# Mutating a minibinder against a Chloroflexota ArsR-type protein

The target is an HTH arsR-type domain-containing protein from Chloroflexota.

Target sequence: MKRKTIDTVEFAKALADETRQKIMAICCCRELSVNEIVEALDVTQPTVSHHLAILKRAGLVHTERRGKQVLYTLNQESLVDGCCQVAVVFAPEVEVGIRLKE

Starting binder: MSEEVREKARKKFREIFEKFQEKLKEAKKELEETGDDEKFIKKLIEIAGQFMRDFLEVLEELEKAQ

All structures and outcomes here are computed rather than measured, and real binding may differ.

## Arg10→Asn

Arg10→Asn, in helix 1 of the starting binder, is predicted to be tolerated. Arg10 forms a salt bridge with target Glu93, while the shorter, neutral Asn makes no lasting contact. The charge pair therefore seems to contribute little. The starting design remains the current lead.

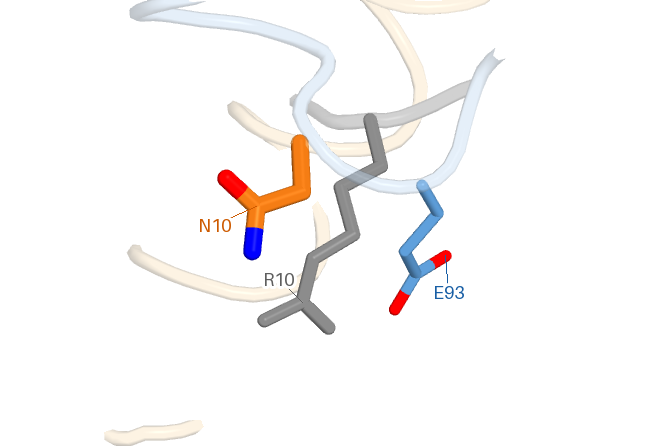
Arg10→Asn beside target Glu93, with the old side chain in gray, the new one in orange and target residues in blue. These views use one predicted model apiece and draw its polar contacts as dashes; the text follows the consensus of the predictions, so the two can differ.

## Ile41→Thr and Leu44→Val

With Ile41→Thr and Leu44→Val in helix 2, the modelled interaction is essentially unchanged. Thr41 keeps the contact with target Gln76 and adds Cys28, and Val44 still meets target Leu79. Elsewhere, binder Arg14 and Phe17 reach target Val94 and binder Phe20 reaches Cys83, while Arg10 and Phe51 lose their packing against target Glu93 and Ala87, respectively. The smaller side chains appear adequate, but neither is kept.

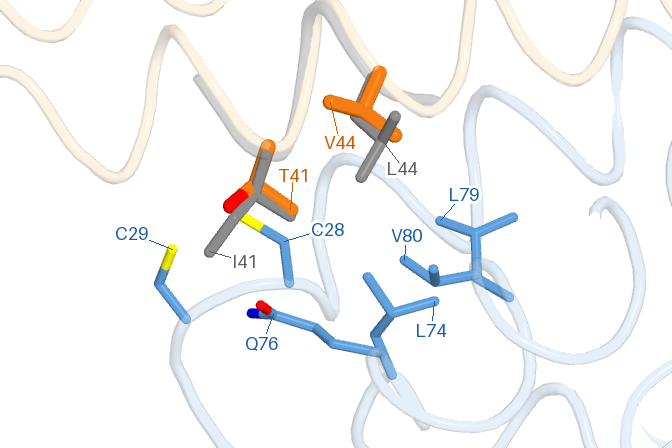
Ile41→Thr and Leu44→Val with target Cys28, Gln76, Leu79 and their neighbors.

## Arg14→Thr and Ile45→Asn

The pair Arg14→Thr and Ile45→Asn is strongly disfavored by the calculation, which cannot place the mutant on the target with confidence. In the current lead, Arg14 in helix 1 has no stable contact, whereas Ile45 in helix 2 nestles among target Gln21, Met24, Ala25 and Leu74. Burying a polar amide in this largely hydrophobic patch is the likelier problem, although the two mutations are not separated. Both are dropped.

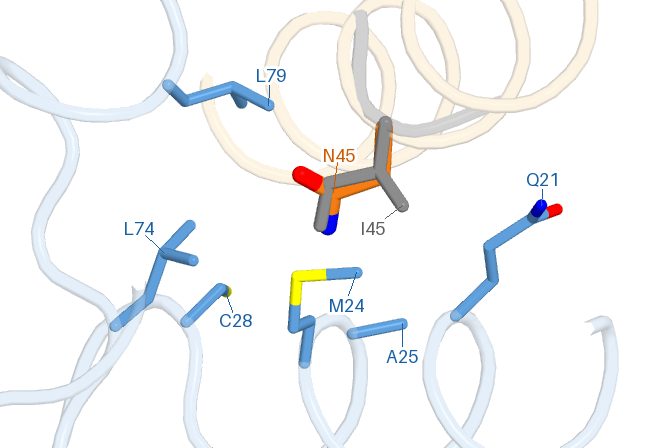
Ile45→Asn, laid onto the earlier design's pose, among target Gln21, Met24, Ala25 and Leu74.

## Arg53→Gln

Arg53→Gln, in helix 2, is expected to make little difference. Like Arg, Gln lies against target Ala16 and hydrogen-bonds to its backbone, but the bond to target Gln21 disappears, as does the packing of binder Arg10 against Glu93. Neither the positive charge at 53 nor its bond to Gln21 appears essential. The current lead stands.

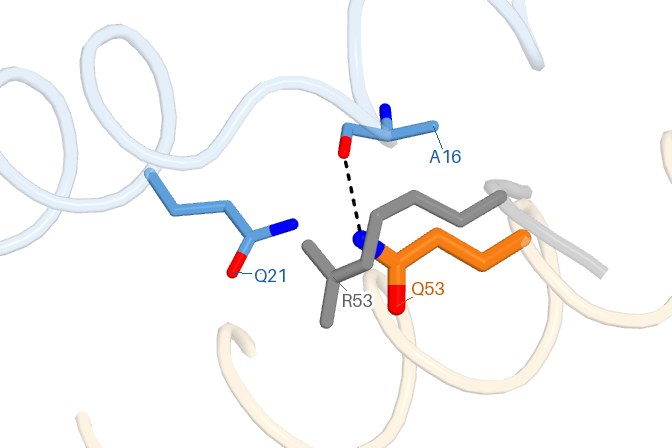
Arg53→Gln next to target Ala16 and Gln21.

## Ala48→Gln

Ala48→Gln is predicted to be severely damaging, leaving no reliable bound arrangement. The methyl group of Ala48, midway along helix 2, rests against target Leu15. The helix probably approaches too closely here to accommodate a longer side chain, particularly one whose polar tip needs hydrogen-bond partners. Ala48 stays.

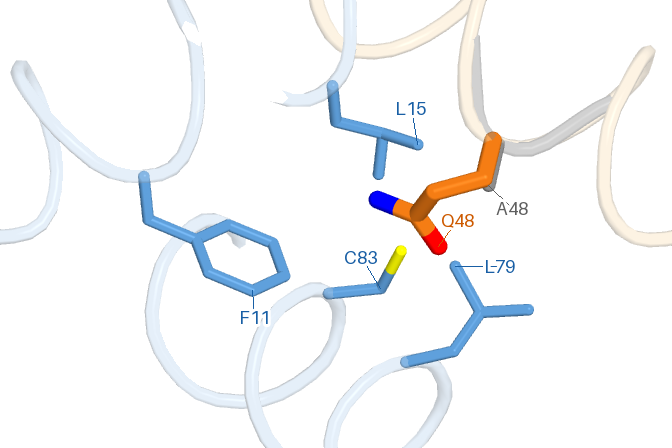
Ala48→Gln, laid onto the earlier design's pose, near target Phe11, Leu15, Leu79 and Cys83.

## Leu44→Ser and Arg53→Tyr

The calculation is indifferent to Leu44→Ser combined with Arg53→Tyr. Ser44 gives up the contact with target Leu79. Tyr53 still lies on target Ala16 but trades the hydrogen bonds to Ala16 and Gln21 for one to the backbone of target Glu18. Binder Arg10 also lets go of Glu93. Leu44 may be contributing little, though compensation by Tyr53 cannot be excluded. Neither mutation is adopted.

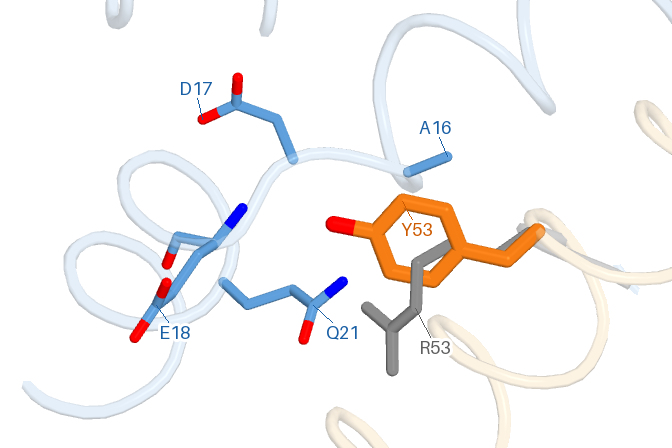
Arg53→Tyr with target Ala16, Asp17, Glu18 and Gln21.

## Ile45→Val

Shortening the side chain with Ile45→Val is predicted to be tolerated. Val keeps target Gln21 and Met24 but no longer reaches Ala25 or Leu74, and the salt bridge from binder Arg10 is lost. Set beside the Asn-containing mutant, this suggests that hydrophobic character matters more here than filling the whole patch. The current lead keeps Ile.

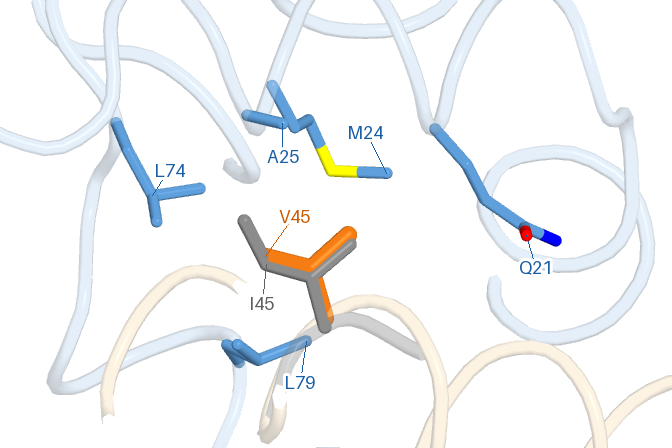
Ile45→Val facing target Gln21, Met24, Ala25 and Leu74.

## Glu18→Gln and Leu44→Phe

With Glu18→Gln and Leu44→Phe, the modelled interaction gets stronger. Binder position 18, in helix 1, has no lasting contact as either residue. Leu44 meets only target Leu79, but the Phe ring extends to Val80, Cys83, Ile98 and Leu100 as well. Binder Phe20 and Phe40 gain contacts with target Ile98 and Leu100, respectively, while Arg10 leaves Glu93 and Ile45 leaves Leu74.

The ring plausibly fills a hydrophobic space between a target helix and the C-terminal loop that Leu, Val and Ser leave open. It is not tested alone, however, so Gln18 may share the credit. This double mutant becomes the current lead.

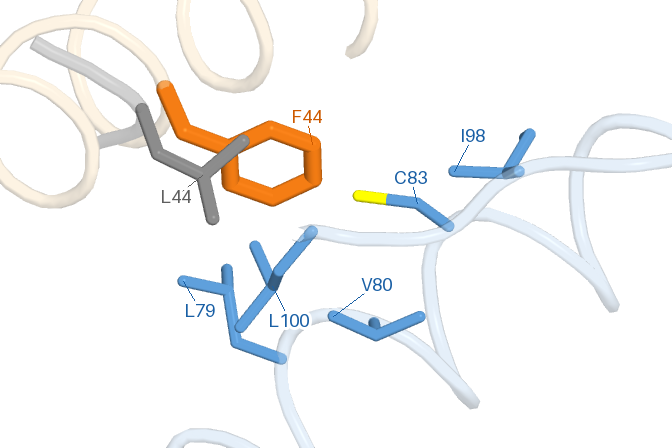
Leu44→Phe among target Leu79, Val80, Cys83, Ile98 and Leu100.

## Arg14→His and Glu38→Ser

Together, Arg14→His and Glu38→Ser are expected neither to help nor to hurt. In the current lead Arg14 only grazes target Val94, and His makes no steady contact. Glu38, early in helix 2, lies against target Cys28 and Cys29, which the shorter Ser merely brushes. Both positions appear peripheral, and the mutations are not kept.

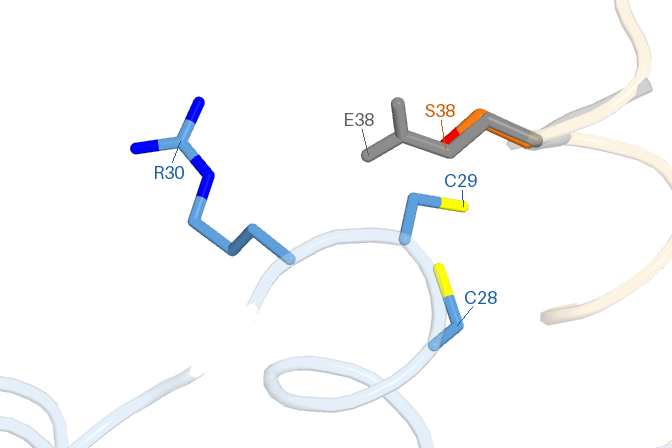
Glu38→Ser beside target Cys28, Cys29 and Arg30.

## Ala48→His and Arg53→Asp

Ala48→His with Arg53→Asp is expected to hurt badly, and the model finds no trustworthy placement. Ala48 sits in light contact with target Leu15 and Cys83, where an imidazole ring may not fit. Asp53 could lose the hydrogen bond that Arg makes to the Ala16 backbone, and it brings negative charge near target Asp17 and Glu18. The earlier Gln48 result points toward crowding, but either mutation could contribute. Both are discarded.

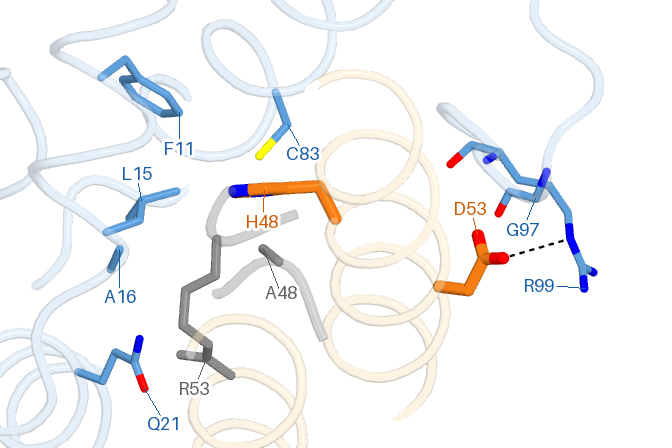
Ala48→His and Arg53→Asp, laid onto the earlier design's pose, with target Leu15, Ala16, Gln21, Cys83 and nearby residues.

## Leu24→Ile and Lys42→Gln

Leu24→Ile and Lys42→Gln leave the predicted interaction about where it was. In helix 1, Ile24 loses the faint contact that Leu makes with target Ile98. In helix 2, Gln42 gives up target Cys28 but stays against Ala25 and hydrogen-bonds to its backbone, while binder Ile45 regains Leu74. These small exchanges may simply balance, and the current lead is retained.

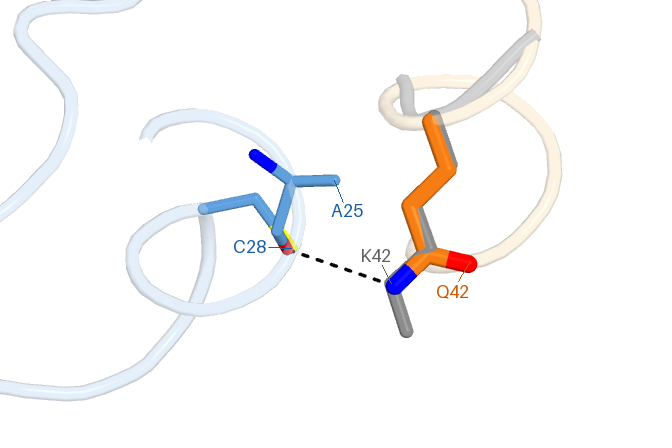
Lys42→Gln against target Ala25 and Cys28.

## Ile41→Met

Ile41→Met is predicted to be tolerated, with no clear benefit. The flexible Met keeps target Gln76 and adds Cys28, as Thr did. Since branched, polar and long nonpolar side chains are all accommodated, this site seems undemanding. Ile41 stays.

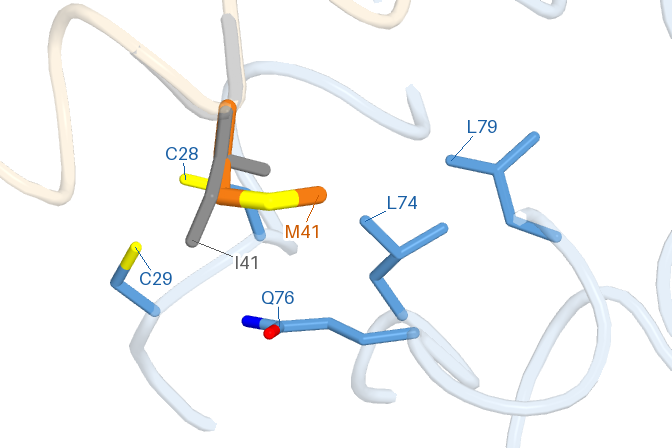
Ile41→Met near target Cys28, Gln76 and Leu79.

## Asp37→Arg

The charge reversal Asp37→Arg, near the start of helix 2, is expected to be neutral. Asp has no steady contact, and Arg only skims target Gln76, Leu100, Lys101 and Glu102. No salt bridge to Glu102 is seen, and such glancing contacts probably add little. The mutation is not carried forward.

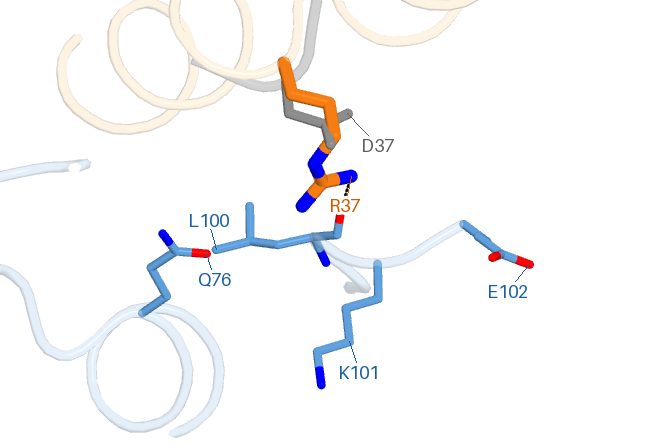
Asp37→Arg near target Gln76, Leu100, Lys101 and Glu102.

## Phe55→Ile

Phe55→Ile, late in helix 2, is predicted to be advantageous. The Phe ring touches target Thr8, Ala12, Val86 and Phe90, whereas Ile keeps only Phe90. Elsewhere, binder Phe17 gains target Ala91 and Ile45 regains Leu74. The contacts at 55 do not explain the improvement, though a compact hydrophobic side chain may let both helices settle more comfortably. This mutant becomes the current lead.

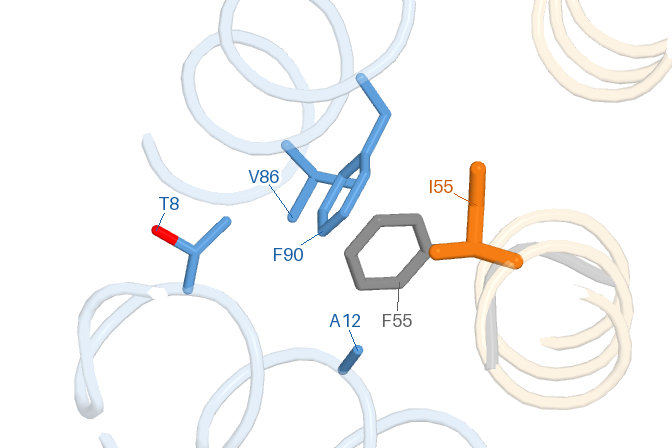
Phe55→Ile with target Thr8, Ala12, Val86 and Phe90.

## Asp37→Arg alongside Ile55

On the updated lead, Asp37→Arg again leaves the modelled interaction much the same. This time Arg, like Asp, makes no lasting contact, and binder Lys28 loses its hydrogen bond to the backbone of target Arg99. Position 37 appears to lie outside the working interface, and Asp is retained.

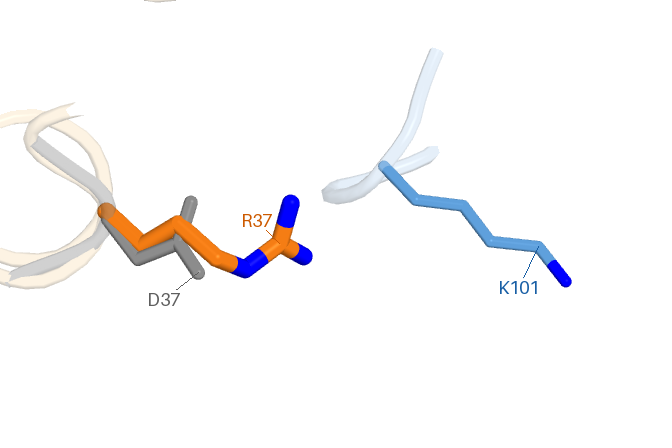
Asp37→Arg near target Lys101.

## Met52→Trp

Met52→Trp, in helix 2, is heavily disfavored by the calculation. Met52 is surrounded by target Phe11, Ala12, Leu15, Ala16, Cys83 and Val86, and Trp keeps all of these except Ala16. Binder Ile45 loses Leu74 and Phe51 loses Val86, while binder Lys28 gains a hydrogen bond to the backbone of target Gly97. Such modest contact changes do not fully account for the penalty. The rigid indole probably strains a pocket to which flexible Met can mold itself, and Met52 stays.

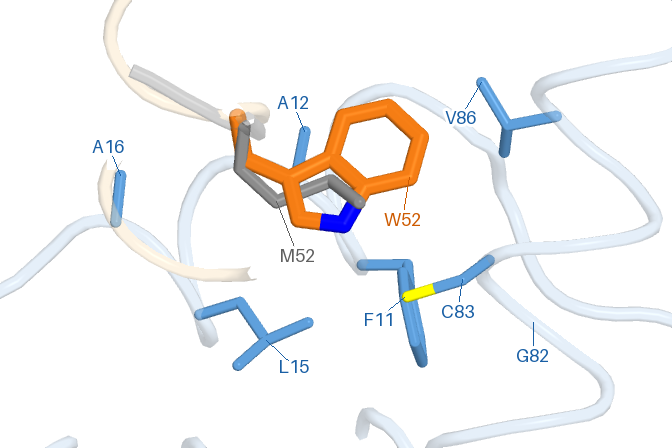
Met52→Trp among target Phe11, Ala12, Leu15, Ala16, Cys83 and Val86.

## The resulting design

The best design carries Glu18→Gln, Leu44→Phe and Phe55→Ile. The calculation favors it by a wide margin over the starting binder, and its interface is predicted with confidence.

Final binder: MSEEVREKARKKFREIFQKFQEKLKEAKKELEETGDDEKFIKKFIEIAGQFMRDILEVLEELEKAQ

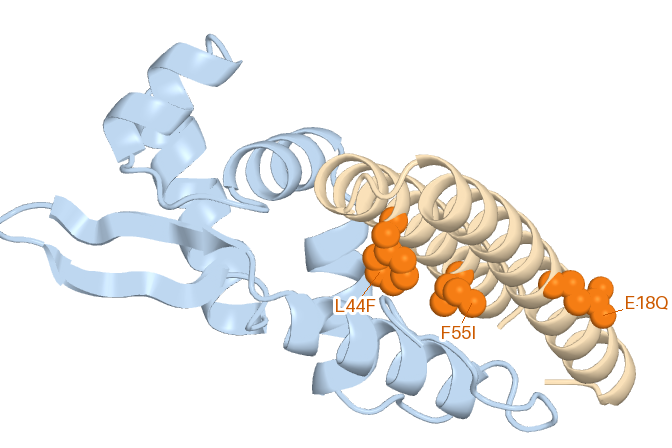
The whole final complex, with the target in pale blue, the binder in pale orange and side chains that differ from the start as orange spheres.

## What this target wants from a binder

The predictions favor a mostly hydrophobic face on binder helix 2, with each side chain sized to its site. At 44 they favor Phe, seen only together with Gln18, bridging target Leu79, Val80 and Cys83 to Ile98 and Leu100. Position 45 suits Ile or Val against target Gln21 and Met24. Position 48 suits a small Ala near target Leu15, and 52 suits flexible Met in the pocket around target Phe11, Leu15 and Val86. At 55, Ile is preferred to Phe beside target Phe90.

Binder Phe13, Phe17, Phe20, Phe40, Phe51, Leu56 and Leu59 extend this hydrophobic surface in the model, although none is tested by mutation. Position 53 accepts Arg, Gln or Tyr, each able to donate a hydrogen bond to the target backbone. Binder positions 10, 14, 24, 37, 38, 41 and 42 look permissive, and changing charges or adding light contacts there brings no predicted gain.

The calculations argue most clearly against Gln at 48 and Trp at 52. Asn45, His48 and Asp53 also warrant caution, though each appears only in a strongly disfavored double mutant.